Client: The target is a phosphotyrosine protein phosphatase I domain-containing protein from Pseudomonadota: MFNVLFLCTGNSKRSVMAEALLNHWGKGRFKAYSAGSHPKDSVSSDALTVLQNSKIPMEPPRTKSWDEFAQPGAPVMDFVITVCDKAKGEVCPVWPGQPMMAHWGVEDPQRVEGDDPLKQYKEVLRVLDTRIKLFTILPFEKLERLKLKQKLDAIGLERGNQDE

My starting design is a 92-residue minibinder: GELERRALREQARFIRRVRREAGGRVTEESMERLAEEVERRLKENLPPDYLVKVFLGGELDGDDEYFQHTMVLFDPKTEEITYLKVTLKVLR

Computed backbone of the complex, before any changes:
Amino acid sequence: MFNVLFLCTGNSKRSVMAEALLNHWGKGRFKAYSAGSHPKDSVSSDALTVLQNSKIPMEPPRTKSWDEFAQPGAPVMDFVITVCDKAKGEVCPVWPGQPMMAHWGVEDPQRVEGDDPLKQYKEVLRVLDTRIKLFTILPFEKLERLKLKQKLDAIGLERGNQDE
Amino acid sequence: GELERRALREQARFIRRVRREAGGRVTEESMERLAEEVERRLKENLPPDYLVKVFLGGELDGDDEYFQHTMVLFDPKTEEITYLKVTLKVLR
Repeated sequence: MFNVLFLCTGNSKRSVMAEALLNHWGKGRFKAYSAGSHPKDSVSSDALTVLQNSKIPMEPPRTKSWDEFAQPGAPVMDFVITVCDKAKGEVCPVWPGQPMMAHWGVEDPQRVEGDDPLKQYKEVLRVLDTRIKLFTILPFEKLERLKLKQKLDAIGLERGNQDE
Repeated sequence: GELERRALREQARFIRRVRREAGGRVTEESMERLAEEVERRLKENLPPDYLVKVFLGGELDGDDEYFQHTMVLFDPKTEEITYLKVTLKVLR
């Protein structure tokens, strides 16, 4: 079982989506968590809506401070992955257990006017879905740590584009 | 490449066979079992050290006319990952 922490400043949109996706696609092998440096009061209802519409289950979510995962007794993380650029530049806690760090930055989704107000949320979910599926195929036990880090970073550049 | 095209053909053939034998639709409860079966059969037709994972559903928009799935392969010799998204039209 691998523990994975997704970080974004507010812990209301992107990191929640990543948490839900990995808990879904990685069930039995991964346990995902999410947190923020400056958590918002609540998780975005739009993020929850796009997860529901894509049939990705999410247990009742709460926003969490990243400090919860640096405390004694917190789950020890194997990976810590930032999903927004702002979180990448913030001074984070020293994580117990020396997790592998990676950056999978993705744009902050906003509601838009028009036929599909959640278009940007769906796009973010799609990008994260692709990255998480790629992540779950990696043979963590067989790759040396530097190679695993290189693969993990390369996944963060993947957008799952439809251009053939 | 050729391995990916072969994997797609085997997957499509297997899914069509299962639908014929089951008399129609793949239920959500059975999708995990179908994904596991497709993974097993693809591994039988790929080099034995390839890693394969099949994801059914994840990106469906609720349209019952199309069956969508994702396949990820890892080639341990080249260390390349292949991501394939396949949509199959549901015939009635």

Where does it sit?

Consultant: Three binder strands lie against the target's helical surface. Binder L51, V72, F74 and I81 cover a hydrophobic patch formed by target L134, I137 and P139, while binder F55, T70 and Y83 gather around target K133. Nothing here is measured: all structures and effects on binding are model predictions.

Client: Is L51I + V72W + Y83S expected to increase the binder's affinity?

Consultant: No, a large decrease is expected. These positions, one on each strand, originally touch the target between T130 and P139, and the variant has no reliable docked structure. Tryptophan may crowd the patch while serine removes an aromatic contact, but their effects can't be separated.

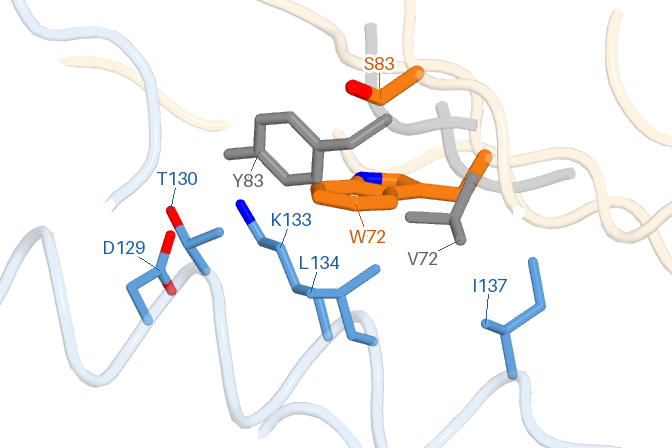
V72W and Y83S near target T130, K133, L134 and I137, with old side chains gray, new ones orange and target residues blue. Here and below, any dashes link polar atoms that lie close in one sampled model; the discussion ignores those that don't recur across predictions.

Client: Does F74R make this a weaker binder?

Consultant: Yes, much weaker by prediction. F74, on the second strand, rests on target I137 and P139, and with arginine the binder finds no convincing placement. A charged group probably suits this nonpolar surface poorly.

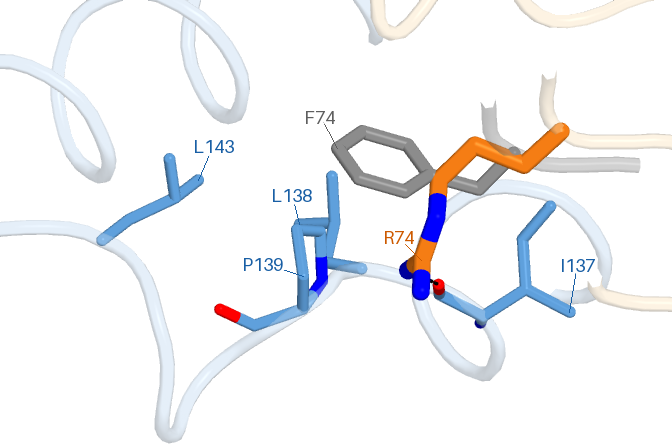
F74R beside target I137, L138, P139 and L143.

Client: After L56Y, how well does it bind?

Consultant: Probably about as well as before. Leucine and tyrosine alike only graze target W25 from the first strand, so the ring seems to add little. The starting design stays.

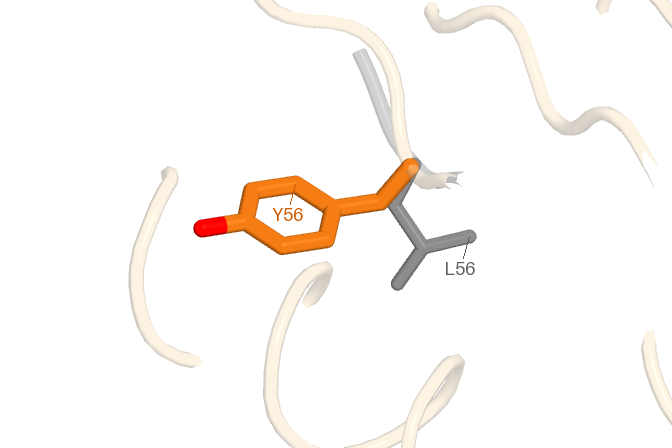
L56Y, with no target residue close enough to draw.

Client: Can you tell me how binding shifts, if at all, with K85E?

Consultant: Predicted binding shifts sharply upward, and the change is kept. On the third strand, lysine merely brushes target Q162. Glutamate forms a salt bridge with target K133, which plausibly outweighs having the like-charged target D129 nearby. Binder L60 also gains contacts with target N53 and K55.

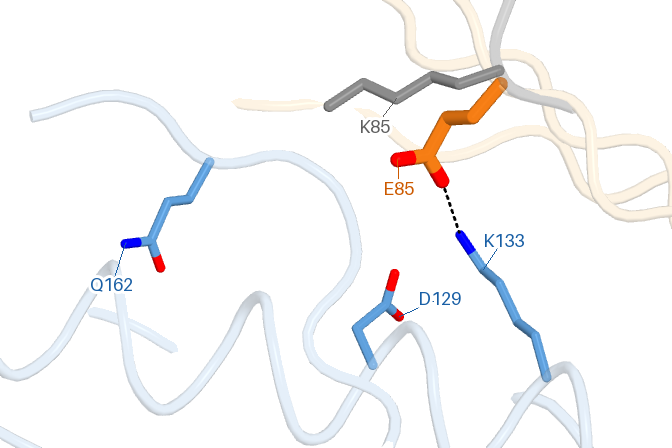
K85E with target D129, K133 and Q162.

Client: Is the E28K + F55W + E65N variant a poorer binder than the best design so far?

Consultant: Yes, it is predicted to be far poorer. Tryptophan meets target W25 and K133 just as F55 does. Asparagine gives up the salt bridge from E65, on the second strand, to target K55, which helix position 28 also stops grazing. Removing two acids near that lysine may hurt, though no change is isolated.

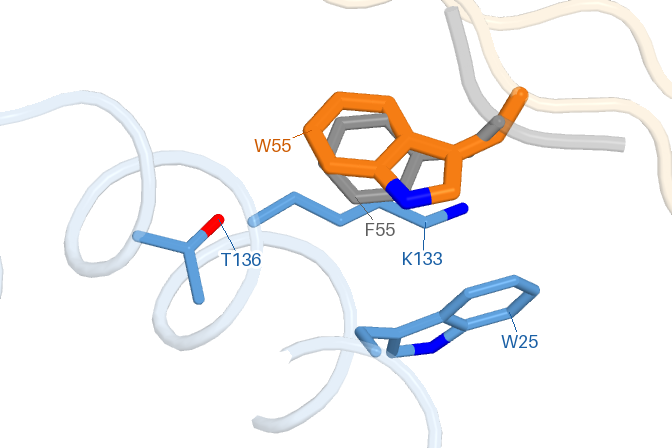
F55W against target W25, K133 and T136.

Client: Is L51F + V52I + T70D expected to raise affinity?

Consultant: No, a steep drop is expected. F51 keeps leucine's contacts and reaches target K142, while position 52 remains peripheral. Aspartate trades T70's hydrogen bond to target K133 for a salt bridge, but sits near target D129, and binder Q68 and Y83 lose hydrogen bonds. A new salt bridge evidently guarantees nothing.

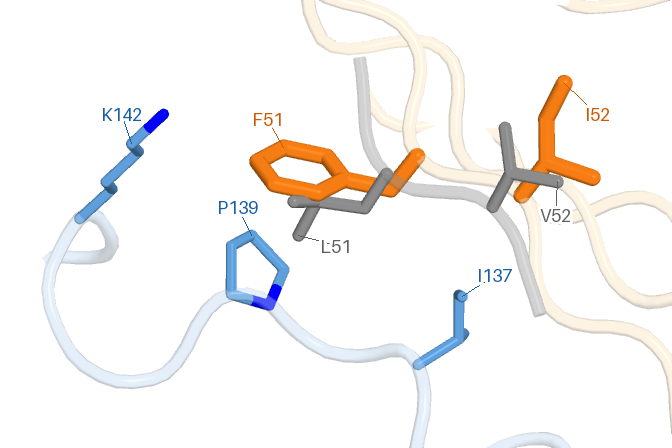
L51F and V52I near target I137, P139 and K142.

Client: Does E39K + G58V + F67Q weaken binding?

Consultant: No, the prediction is much stronger binding, so all three changes carry forward alongside K85E. Positions 39, in the second helix, and 67, on the second strand, make no lasting target contact before or after. On the first strand, valine settles against target K55, where glycine hardly reaches. Binder A12 and R16 also engage D163 in the target's C-terminal tail, although binder E65 loses its salt bridge. The credit belongs to the combination.

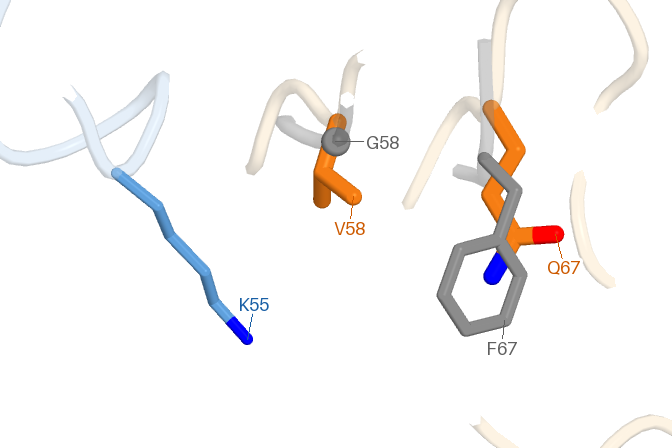
G58V and F67Q, with target K55.

Client: How well does that design bind after I81Q?

Consultant: Probably far less well. From the third strand, I81 nestles among target L134, I137, L138 and I155. Glutamine retains only L134, adding a hydrogen bond to its backbone. That seems poor compensation for the lost hydrophobic packing.

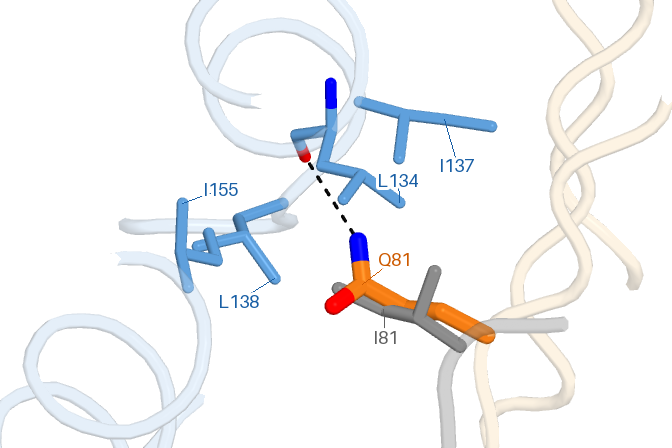
I81Q among target L134, I137, L138 and I155.

Client: Which way does binding shift, if at all, with A12Y?

Consultant: Steeply downward, in the prediction. A12, in the first helix, lies against target D163. Tyrosine holds no contact, and binder R16, Y83 and L84 lose links to the tail as well. The ring may take up room the tail needs.

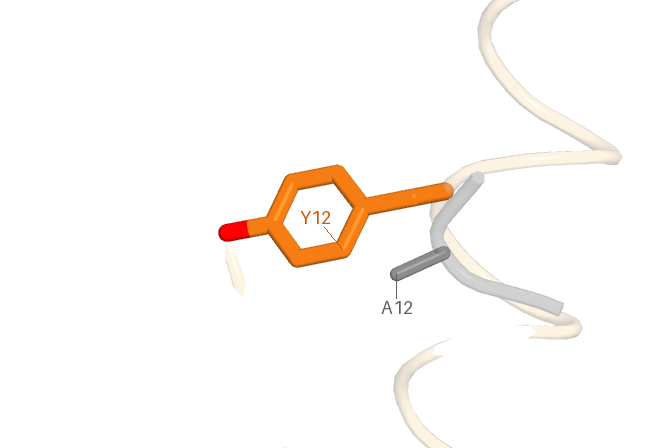
A12Y, with the old binder overlaid on the new pose and no target residue near enough to draw.

Client: Is the V86T variant poorer than the best design so far?

Consultant: Yes, its computed binding is much poorer. V86, on the third strand, only skims target Q162 and D163. Threonine loses that touch, and binder A12 and R16 release D163. Such faint direct contacts don't explain so large a loss; the tail's placement may simply be delicate.

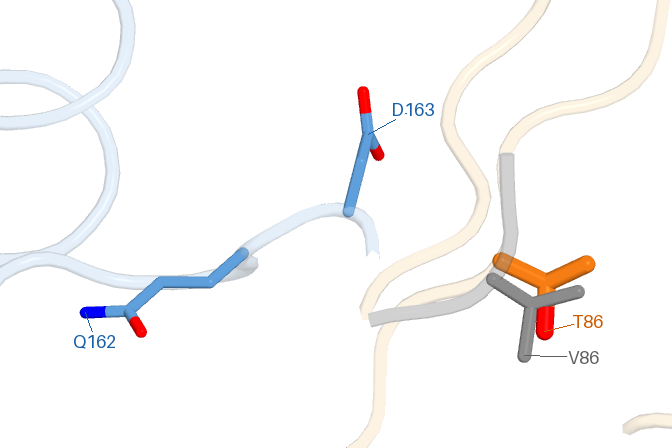
V86T near target Q162 and D163.

Client: Is E85K, restoring the original lysine, expected to increase affinity?

Consultant: No, a large decrease is expected. In the best design so far, E85 hydrogen-bonds to target T130 and lies along the tail, pairing backbone to backbone with target N161 and D163. Lysine loses all this and puts a positive charge near target K133. Both directions of this swap favor the acid.

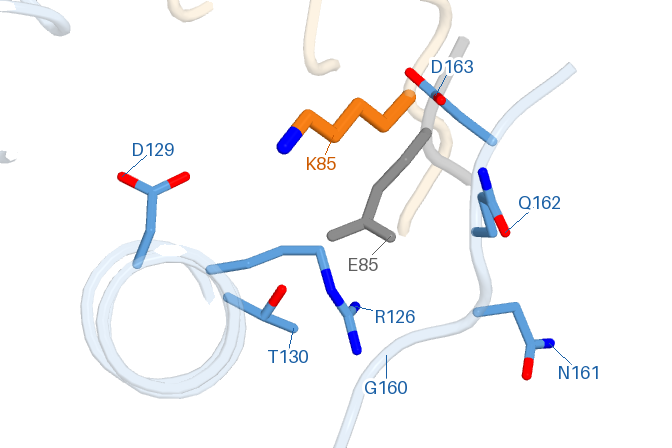
E85K amid target R126, D129, T130 and the tail from G160 to D163.

Client: Does G57V + Y83T + L84H make it a weaker binder?

Consultant: Yes, it is modelled as far weaker. V57, on the first strand, gains packing with target W25. However, Y83 spans target T130, L134, E158, G160 and N161, with hydrogen bonds to the tail, and threonine keeps only L134. Histidine loses L84's contacts with target N161 and D163. The third strand's lost hold on the tail is the likeliest cause.

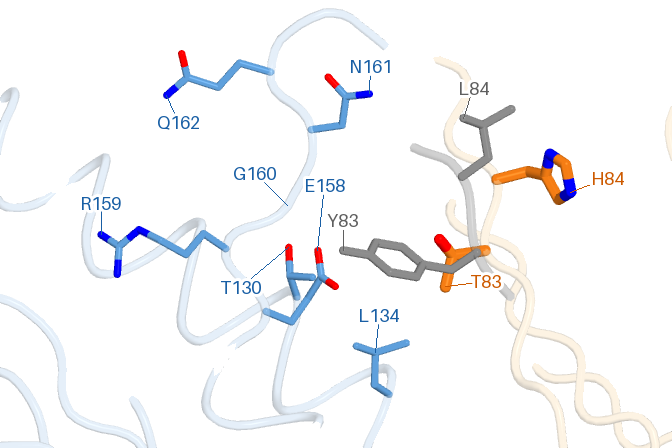
Y83T and L84H beside target T130, L134 and E158 through Q162.

Client: After A12E + I81Y + E85M, how well does it bind?

Consultant: Probably much less well, and the binder shifts position. E12 loses target D163, perhaps through charge repulsion. Y81 retains most of isoleucine's partners but misses target I155. Methionine touches only target Q162, without E85's hydrogen bonds. Any of these could contribute.

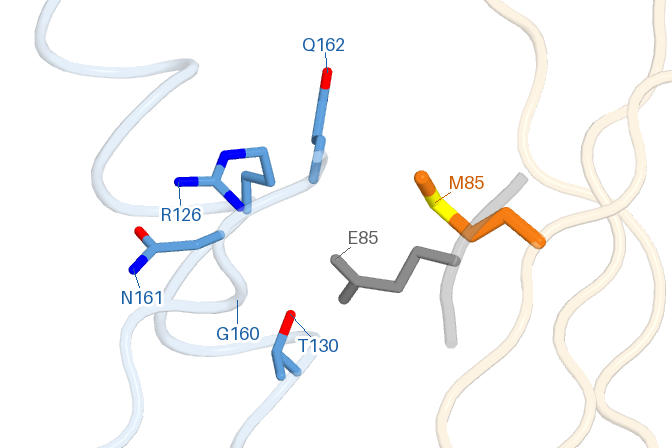
E85M near target R126, T130, G160, N161 and Q162.

Client: Could you tell me whether binding shifts with D61E?

Consultant: No real shift is predicted. From the first strand, either acid forms a salt bridge with target K122 while sitting near target D116, so the extra length appears unimportant. D61 stays.

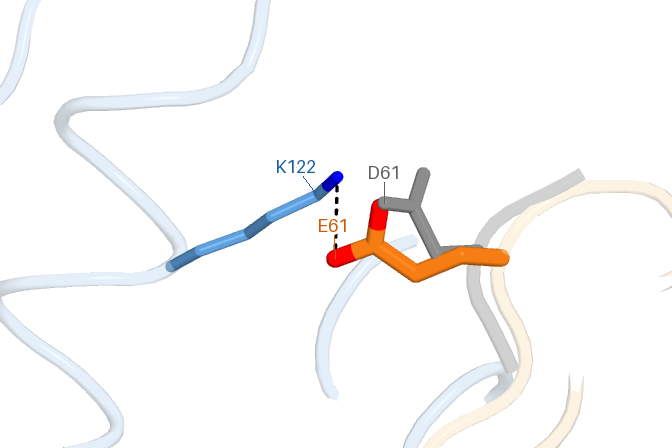
D61E beside target K122.

Client: Is the V58S variant a poorer binder than the best design so far?

Consultant: Yes, far poorer by prediction. Serine only brushes target N53, S54 and K55, much as the original glycine does, and the binder's first helix loses target D163. This single change suggests that valine matters in its own right, probably by lying against the hydrocarbon part of target K55.

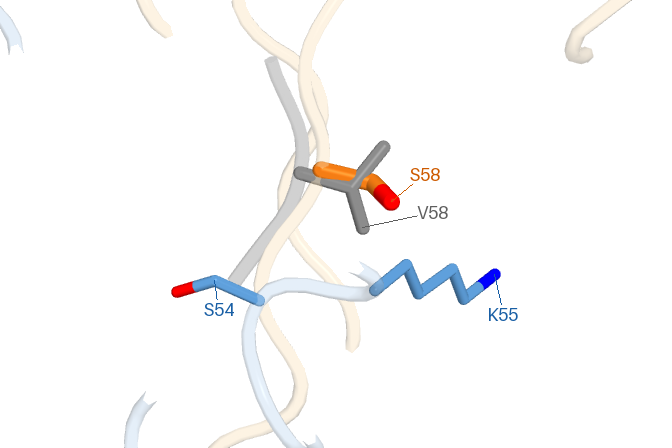
V58S next to target S54 and K55.

Client: Is A12K + F55D + L84I expected to improve affinity?

Consultant: No, a large fall is expected. K12 fails to hold target D163 despite their opposite charges, and I84 loses leucine's tail contacts. D55 still touches target W25 and K133, but offers no aromatic face and forms no salt bridge. The blame can't be divided, although every replacement for A12 loses the D163 contact.

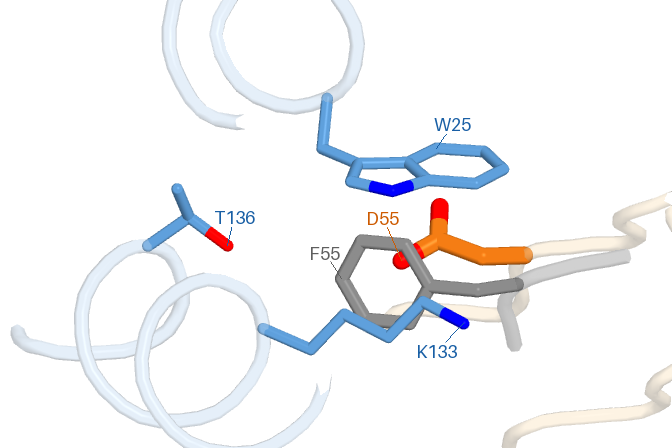
F55D with target W25, K133 and T136.

Client: Does L51P weaken the binder?

Consultant: Yes, predicted binding is weaker, though the loss is not drastic. Proline keeps leucine's contact with target I137 but loses target P139. Lacking a backbone NH, it may also disturb the first strand, which would fit binder V58 and L60 losing contacts farther along.

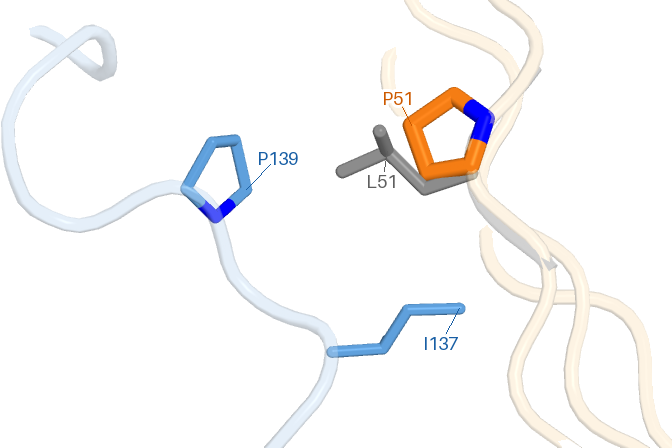
L51P beside target I137 and P139.

Client: How well does it bind after D61L + V72H + E85R?

Consultant: Probably far less well. Leucine gives up D61's salt bridge to target K122. Histidine keeps V72's contact with target L134 but exchanges target I137 for K133. Arginine hydrogen-bonds to target T130 and forms a salt bridge with target D163, yet sits near the positive target R126 and loses the backbone pairing with the tail. The three effects can't be disentangled.

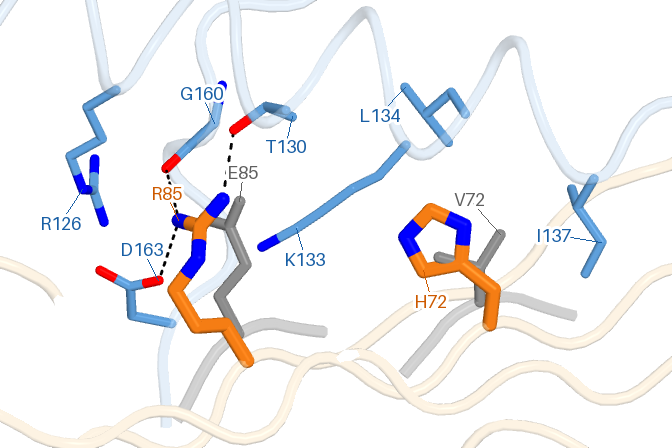
E85R and V72H among target R126, T130, K133, L134, I137, G160 and D163.

Client: Which design is best overall?

Consultant: The one carrying E39K + G58V + F67Q + K85E, which is predicted to bind far better than the start, with a confidently modelled interface: GELERRALREQARFIRRVRREAGGRVTEESMERLAEEVKRRLKENLPPDYLVKVFLGVELDGDDEYQQHTMVLFDPKTEEITYLEVTLKVLR

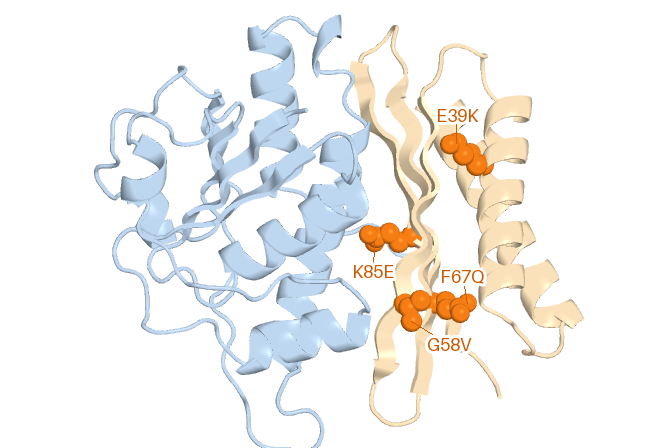
The final complex, with the target pale blue, the binder pale orange and side chains that differ from the start as orange spheres.

Client: So what does this target want from a binder?

Consultant: The predictions favor a nonpolar face over target L134, I137, L138 and P139, supplied by binder L51, V72, F74 and I81. Arginine at 74, glutamine at 81 and proline at 51 each lower predicted binding on their own.

They also favor a third strand that runs alongside the target's tail, with glutamate at 85 flanked by Y83, L84 and V86. A small A12 appears to leave room for target D163, which forms a salt bridge with binder R16. A positive charge at 85, bulk at 12 and even threonine at 86 are best avoided.

Around the edges, the predictions favor valine over serine or glycine at 58, against target K55, and accept either acid at 61, facing target K122. Binder F55, Q68 and T70 surround target K133 and seem worth keeping, though the evidence there comes from combined changes and contacts alone. Position 56 tolerates tyrosine. Above all, they disfavor trading hydrophobic packing or the hold on the tail for a lone hydrogen bond or salt bridge.